The target is a MmcQ/YjbR family DNA-binding protein from Fructilactobacillus lindneri.

Target sequence: MITKKEVLDYVNDAYDTKPAYIFKKFPDYCVLKHTSNGKWYGIIMNVPEVKLGINGTAENYVIDLKVQKELVGLLQSKKGIFPAYHMNKEHWISVDLDIYENFKELKGLIDESYDLTS

Starting nanobody, numbered sequentially along the chain: QVQLVESGGGLVQAGGSLRLSCAASGRNVRLLFMGWFRQAPGKERDIVAAILLNIDFTYYADSVKGRFTISRDNAKNTVYLQMNSLKPEDTAVYYCNAVYRDLSTREYGKSWGQGTQVTVSS

A model of the two together, with the target as the first chain:
Amino acid sequence: MITKKEVLDYVNDAYDTKPAYIFKKFPDYCVLKHTSNGKWYGIIMNVPEVKLGINGTAENYVIDLKVQKELVGLLQSKKGIFPAYHMNKEHWISVDLDIYENFKELKGLIDESYDLTS
Amino acid sequence: QVQLVESGGGLVQAGGSLRLSCAASGRNVRLLFMGWFRQAPGKERDIVAAILLNIDFTYYADSVKGRFTISRDNAKNTVYLQMNSLKPEDTAVYYCNAVYRDLSTREYGKSWGQGTQVTVSS
């Protein structure tokens, strides 16, 4: 289990990113943007498990990250990685923070999304 | 730009083994992905095995799981495909592919090798 706080601390330390809370209906949703060009490289949401194809009534935190188009299908073979919720499924994935355990790998995915959107 | 140099193809009897290698070269690039694809006559080019270089993740097509192993030597920017228990249906041209980020331009690039023939006789 990886927490929203751990992700926010990482992007602050690595990229000086401050979360943007721009969704009035979803006050806990936040966007991770480049300070230089404003492009989105991540979005953290709490999502009902059913929307991810998981049996259950809980909401999980997920982070949507941009990935190279050719790698979308390969990444979804990992446990805890799903087709993107809300973002374009052709270029984005959802990582379920309640399921995904390897924070070092998640940092690598965040870094790649940051680079892809630079 | 990344250049890919493939080697290791050839003719082998069914049940045999081959090891393919793909060496990547380029200045001021970060390799994100290296993988092997194959194309048999009259068929589309299909992924065989791949490695995501920044998250230590490997992928295998179902048809090769348990028989093929992808590995890397980071010091040489080289990936290998160890192909064991080869079958006639593995006969194809095998292509190396890389996805990379050019650190100078911040653009993404893709490179393909020239292909190496693997022929498995019965």

All structures and changes in binding described here are predictions, not measurements.

The first round makes the edit F33M in the binder's CDR1, where phenylalanine rests against target L71 and L74. Computed binding goes up, and the edit is carried into the parent, the best design so far. Methionine touches the same two leucines, and its flexible chain may fit them more easily than a rigid ring. Elsewhere, binder A50 reaches target L74, binder L32 leaves target E112, and binder R101 trades its earlier contacts with target D115 for a salt bridge.

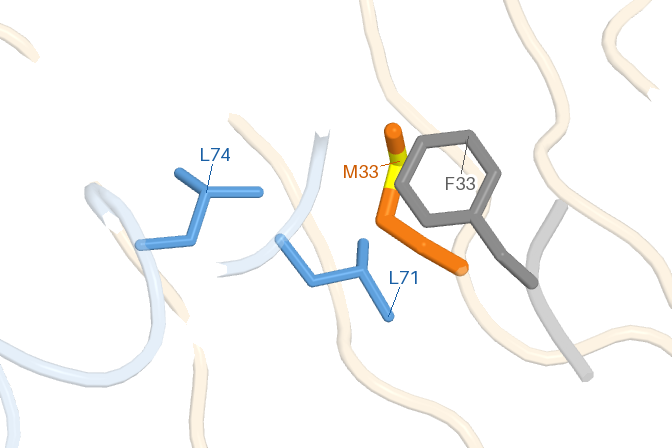
F33M beside target L71 and L74, with the old side chain gray, the new one orange and target residues blue. Here and below, any dashes link polar atoms that lie close in one sampled model; the text counts only contacts that most of the models share.

Next comes F57S in CDR2, replacing a ring that lies against target S77 and K78. The variant comes out behind in the prediction, so F57 stays. Serine still touches K78 and hydrogen-bonds to it, but loses S77, while binder M33 loses target L74. The new bond probably does not make up for the ring's broad surface.

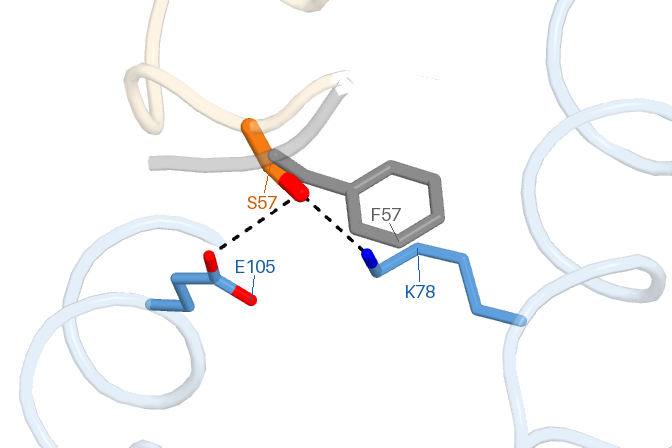
F57S with target K78 and E105, the old binder laid onto the new pose.

The edit L52I changes a CDR2 leucine in contact with target L75. It is predicted to improve binding and joins the parent. Isoleucine touches target L71 as well as L75, suggesting that a branch nearer the backbone suits this nonpolar patch. Binder L32 also regains target E112, and binder N54 forms a hydrogen bond to the backbone of target G108.

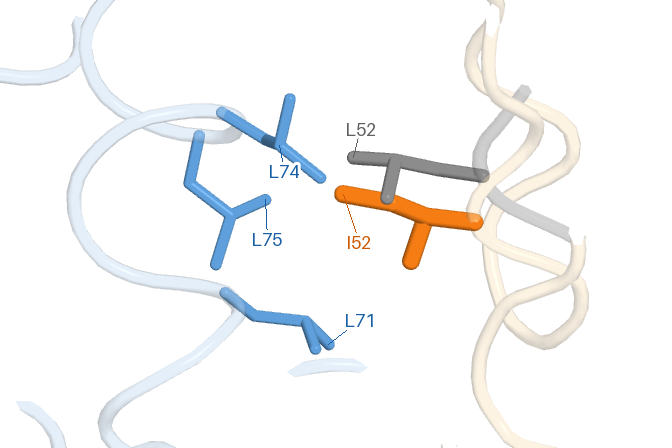
L52I with target L71, L74 and L75.

Round four tries Y59I, at a CDR2 tyrosine that leans on target L74 and S77. Computed binding goes down, and the parent is unchanged. Isoleucine keeps L74 but not S77, and binder V99 loses target L71. The shorter side chain seems to cover too little of the helix in this parent.

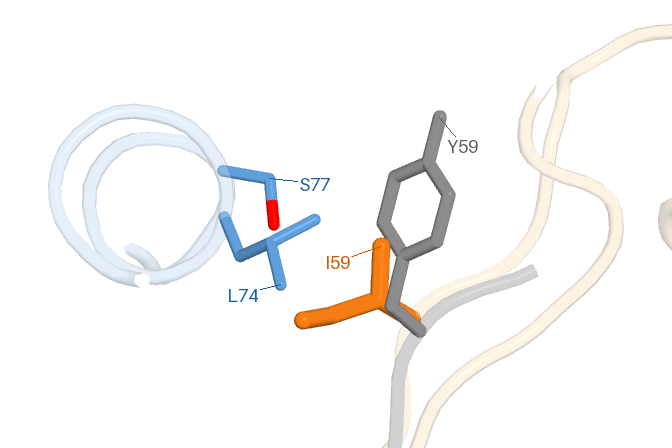
Y59I with target L74 and S77.

Y59D replaces the same tyrosine, which still meets target L74 and S77. This edit is predicted to be severely damaging and is dropped. Aspartate touches L74 and hydrogen-bonds to S77, while binder V99 again parts from target L71. The likely cost is stripping water from a charged group beside a leucine, which a hydrogen bond does little to repay.

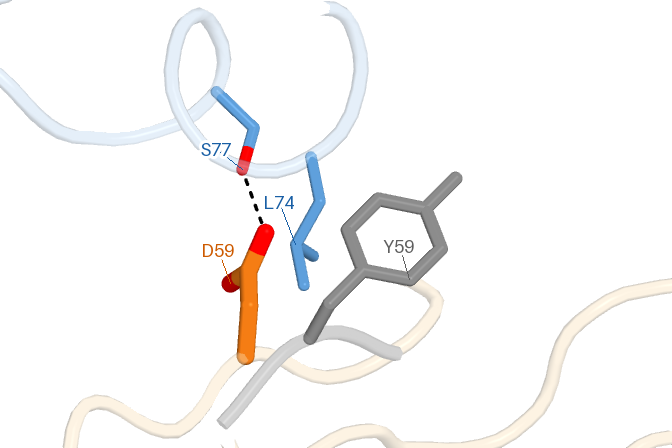
Y59D with target L74 and S77.

In CDR3, V99D alters a valine nestled against target E70 and L71. The variant falls far behind the parent in the prediction. Aspartate only grazes L71, and its charge is probably repelled by E70. Binder L32, I52 and N54 also lose contacts, and new links from binder R101 to target Q68 and E112 evidently do not compensate.

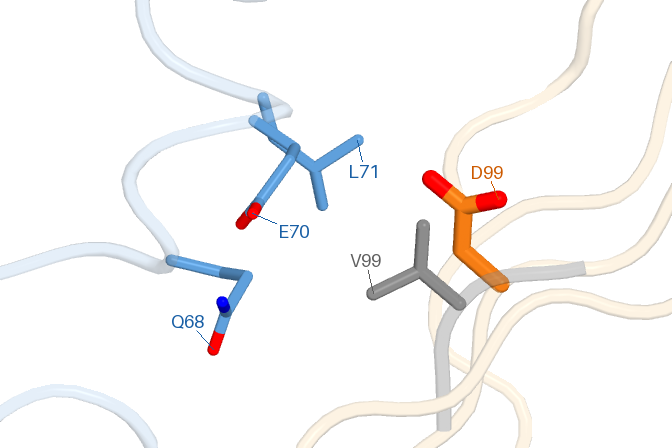
V99D with target Q68, E70 and L71.

Round seven makes F57Q, where the parent's ring now touches only target K78. The edit is predicted to impair binding and is not kept. Glutamine stays against K78 and hydrogen-bonds to the backbone of target S77. Some neighbors gain contacts, but binder I52 loses target L71, and binder N54 and I55 lose target G108. The ring may help seat the whole loop.

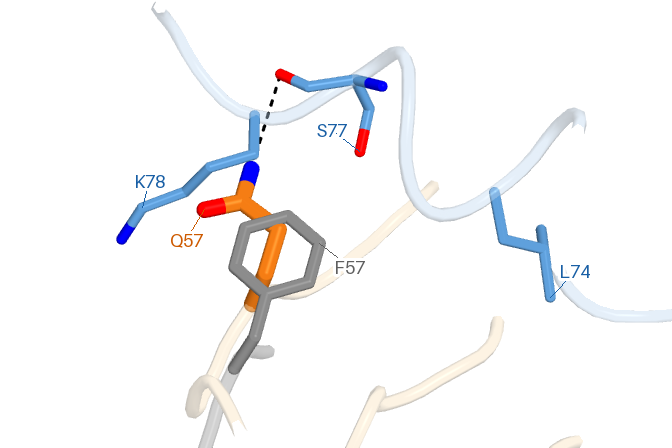
F57Q with target L74, S77 and K78.

F57E puts an acid in place of that same ring beside target K78. Computed binding drops steeply, and F57 remains. Although a salt bridge to the lysine might seem plausible, the variant cannot be placed reliably on the target, so there are no contacts to explain the result.

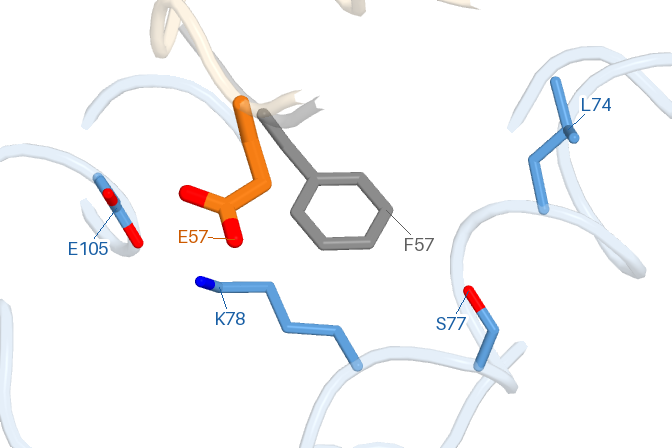
F57E laid onto the parent's pose, with target L74, S77, K78 and E105.

With F57V, the ring against target K78 gives way to a small nonpolar side chain. The prediction puts this variant behind the parent. Valine keeps K78, but binder N54 and I55 lose target G108, and binder Y59 loses target S77. Nonpolar character alone appears insufficient here, and size or flatness probably matters too.

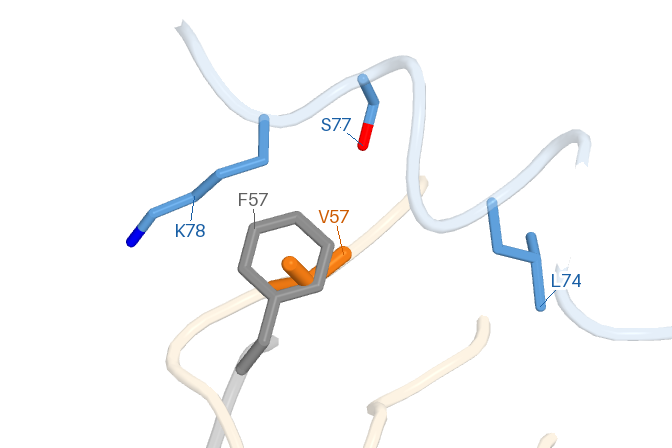
F57V with target L74, S77 and K78.

Round ten, Y59H, returns to the tyrosine lying on target L74 and S77. The edit is predicted to be tolerated, with binding about level, and the parent keeps Y59. Histidine rests on L74 and hydrogen-bonds to S77, so another ring with a polar edge can apparently do the same job.

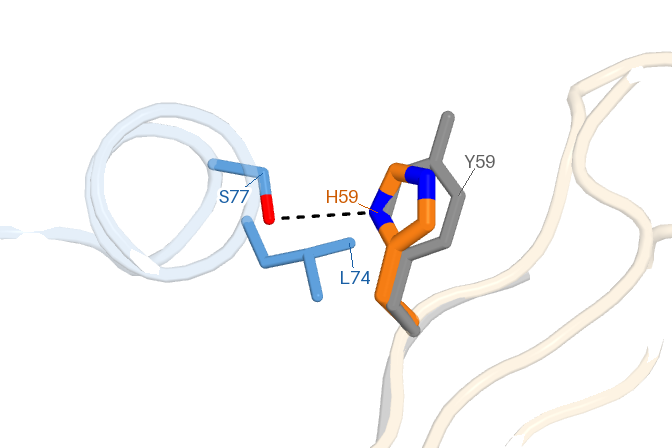
Y59H with target L74 and S77.

I55R changes a CDR2 isoleucine that sits against target E105, G108 and L109, all in a helix. It is predicted to impair binding greatly and is discarded. No dependable model of the complex emerges. One possibility is that the site cannot house a long, charged side chain, even with E105 nearby.

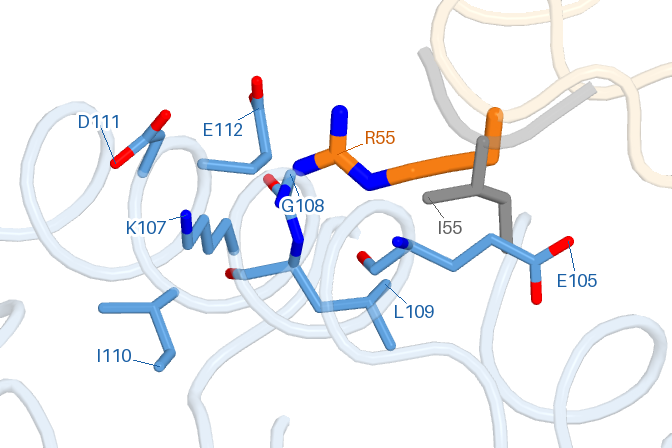
I55R laid onto the parent's pose, with target E105, G108, L109 and neighboring residues.

One position earlier, N54I replaces the asparagine that hydrogen-bonds to the backbone of target G108. The variant comes out ahead in the prediction and becomes the parent, with F33M and L52I retained. Isoleucine lies along target G108, L109 and E112. Binder I55 leaves G108 and gains target L75 and K78, while binder I52 loses target L71. Glycine leaves room on a helix surface, and filling it with nonpolar bulk is probably worth more than the hydrogen bond.

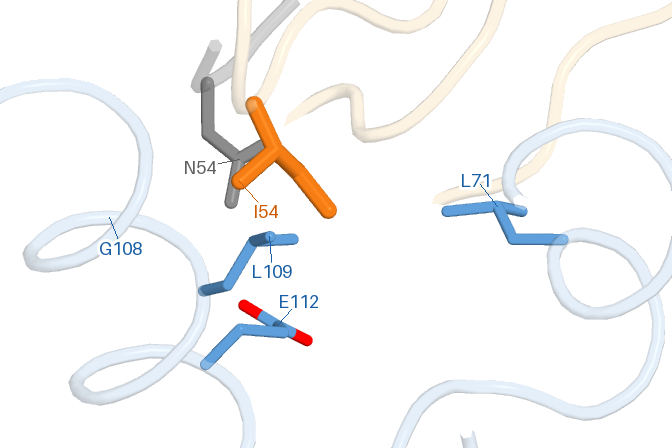
N54I with target L71, G108, L109 and E112.

Back in CDR1, L32T edits a leucine that touches target E112. Computed binding is essentially unchanged, and L32 stays. Threonine instead meets target Q68 and hydrogen-bonds to it. Binder M33 and I52 regain target L71, while binder Y108 loses its hydrogen bond to target E112, so gains and losses may cancel.

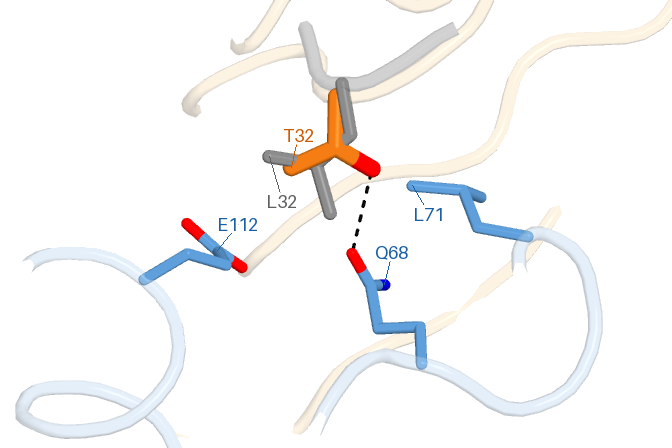
L32T with target Q68, L71 and E112.

Round fourteen tries I55N, where isoleucine now nestles among target L75, K78, E105 and L109. Computed binding goes down sharply, and the edit is dropped. Asparagine retains only E105, and binder M33 and I47 come away from target L74. As the two side chains are similar in size, the loss points to a need for nonpolar surface between the target's helices.

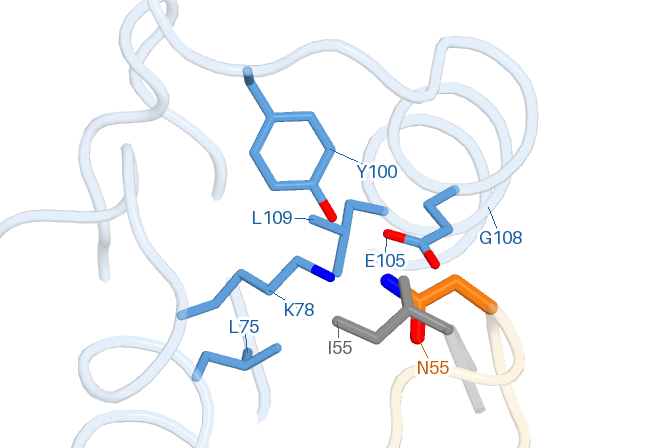
I55N with target L75, K78, Y100, E105, G108 and L109.

I52D replaces the isoleucine that now rests on target L74 and L75. It is predicted to be highly damaging, so the parent stands. Aspartate holds only L75, and binder M33 and I47 lose target L74, although binder M33 and I54 gain target L71. Burying a charge among leucines is the likely penalty.

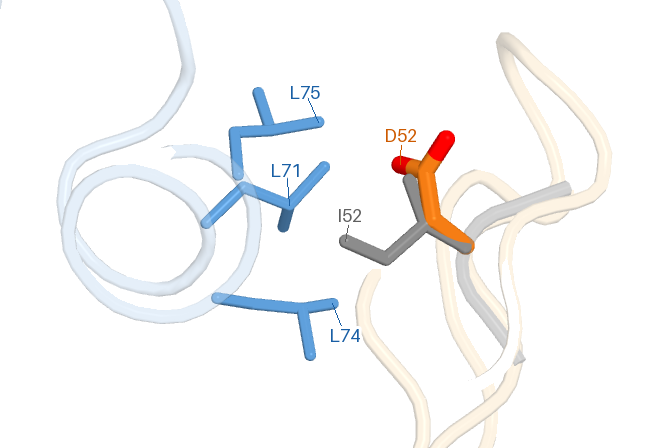
I52D with target L71, L74 and L75.

Y59I is then tried on the parent carrying N54I, in which the tyrosine still contacts target L74 and S77. This time the variant comes out about even in the prediction, and Y59 is kept. Isoleucine again touches only L74. Binder M33 gains target L71, while binder I47, V99 and R101 lose contacts. These shifts do not clearly explain the difference from round four, though I54 may anchor CDR2 enough to make the tyrosine matter less.

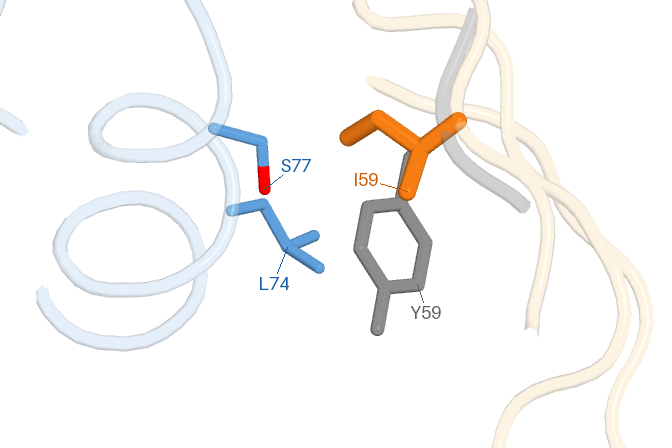
Y59I with target L74 and S77.

The best design overall carries F33M, L52I and N54I. It comes out far ahead of the starting nanobody in the prediction, and its interface is modelled with confidence.

Final sequence: QVQLVESGGGLVQAGGSLRLSCAASGRNVRLLMMGWFRQAPGKERDIVAAIILIIDFTYYADSVKGRFTISRDNAKNTVYLQMNSLKPEDTAVYYCNAVYRDLSTREYGKSWGQGTQVTVSS

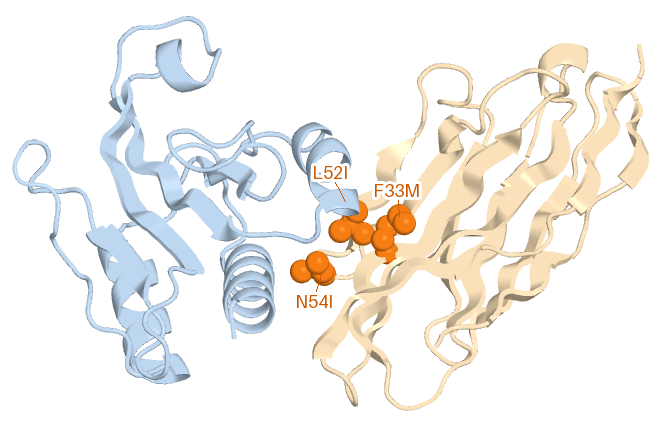
The whole final complex, with the target pale blue, the binder pale orange and the side chains changed by F33M, L52I and N54I as orange spheres.

Against this target, the predictions favor nonpolar cover for two helical patches, one formed by L71, L74 and L75 and the other around G108 and L109. CDR2 supplies much of it, with isoleucines at binder positions 52, 54 and 55, supported by M33 in CDR1 and V99 in CDR3. Binder position 57 does best with phenylalanine against target K78. Position 59 is more permissive, accepting tyrosine, histidine or, once I54 is present, isoleucine, and position 32 takes leucine or threonine. Around this core, the model places salt bridges from binder R30 to target E112 and D115, from binder R101 and R106 to target D115, and from binder K110 to target E70, although no edit tests them directly.

The predictions most strongly disfavor acids at binder positions 52, 57, 59 and 99, and arginine or asparagine at 55. They also favor keeping close nonpolar contact in the core over exchanging it for a hydrogen bond or a possible charge pair.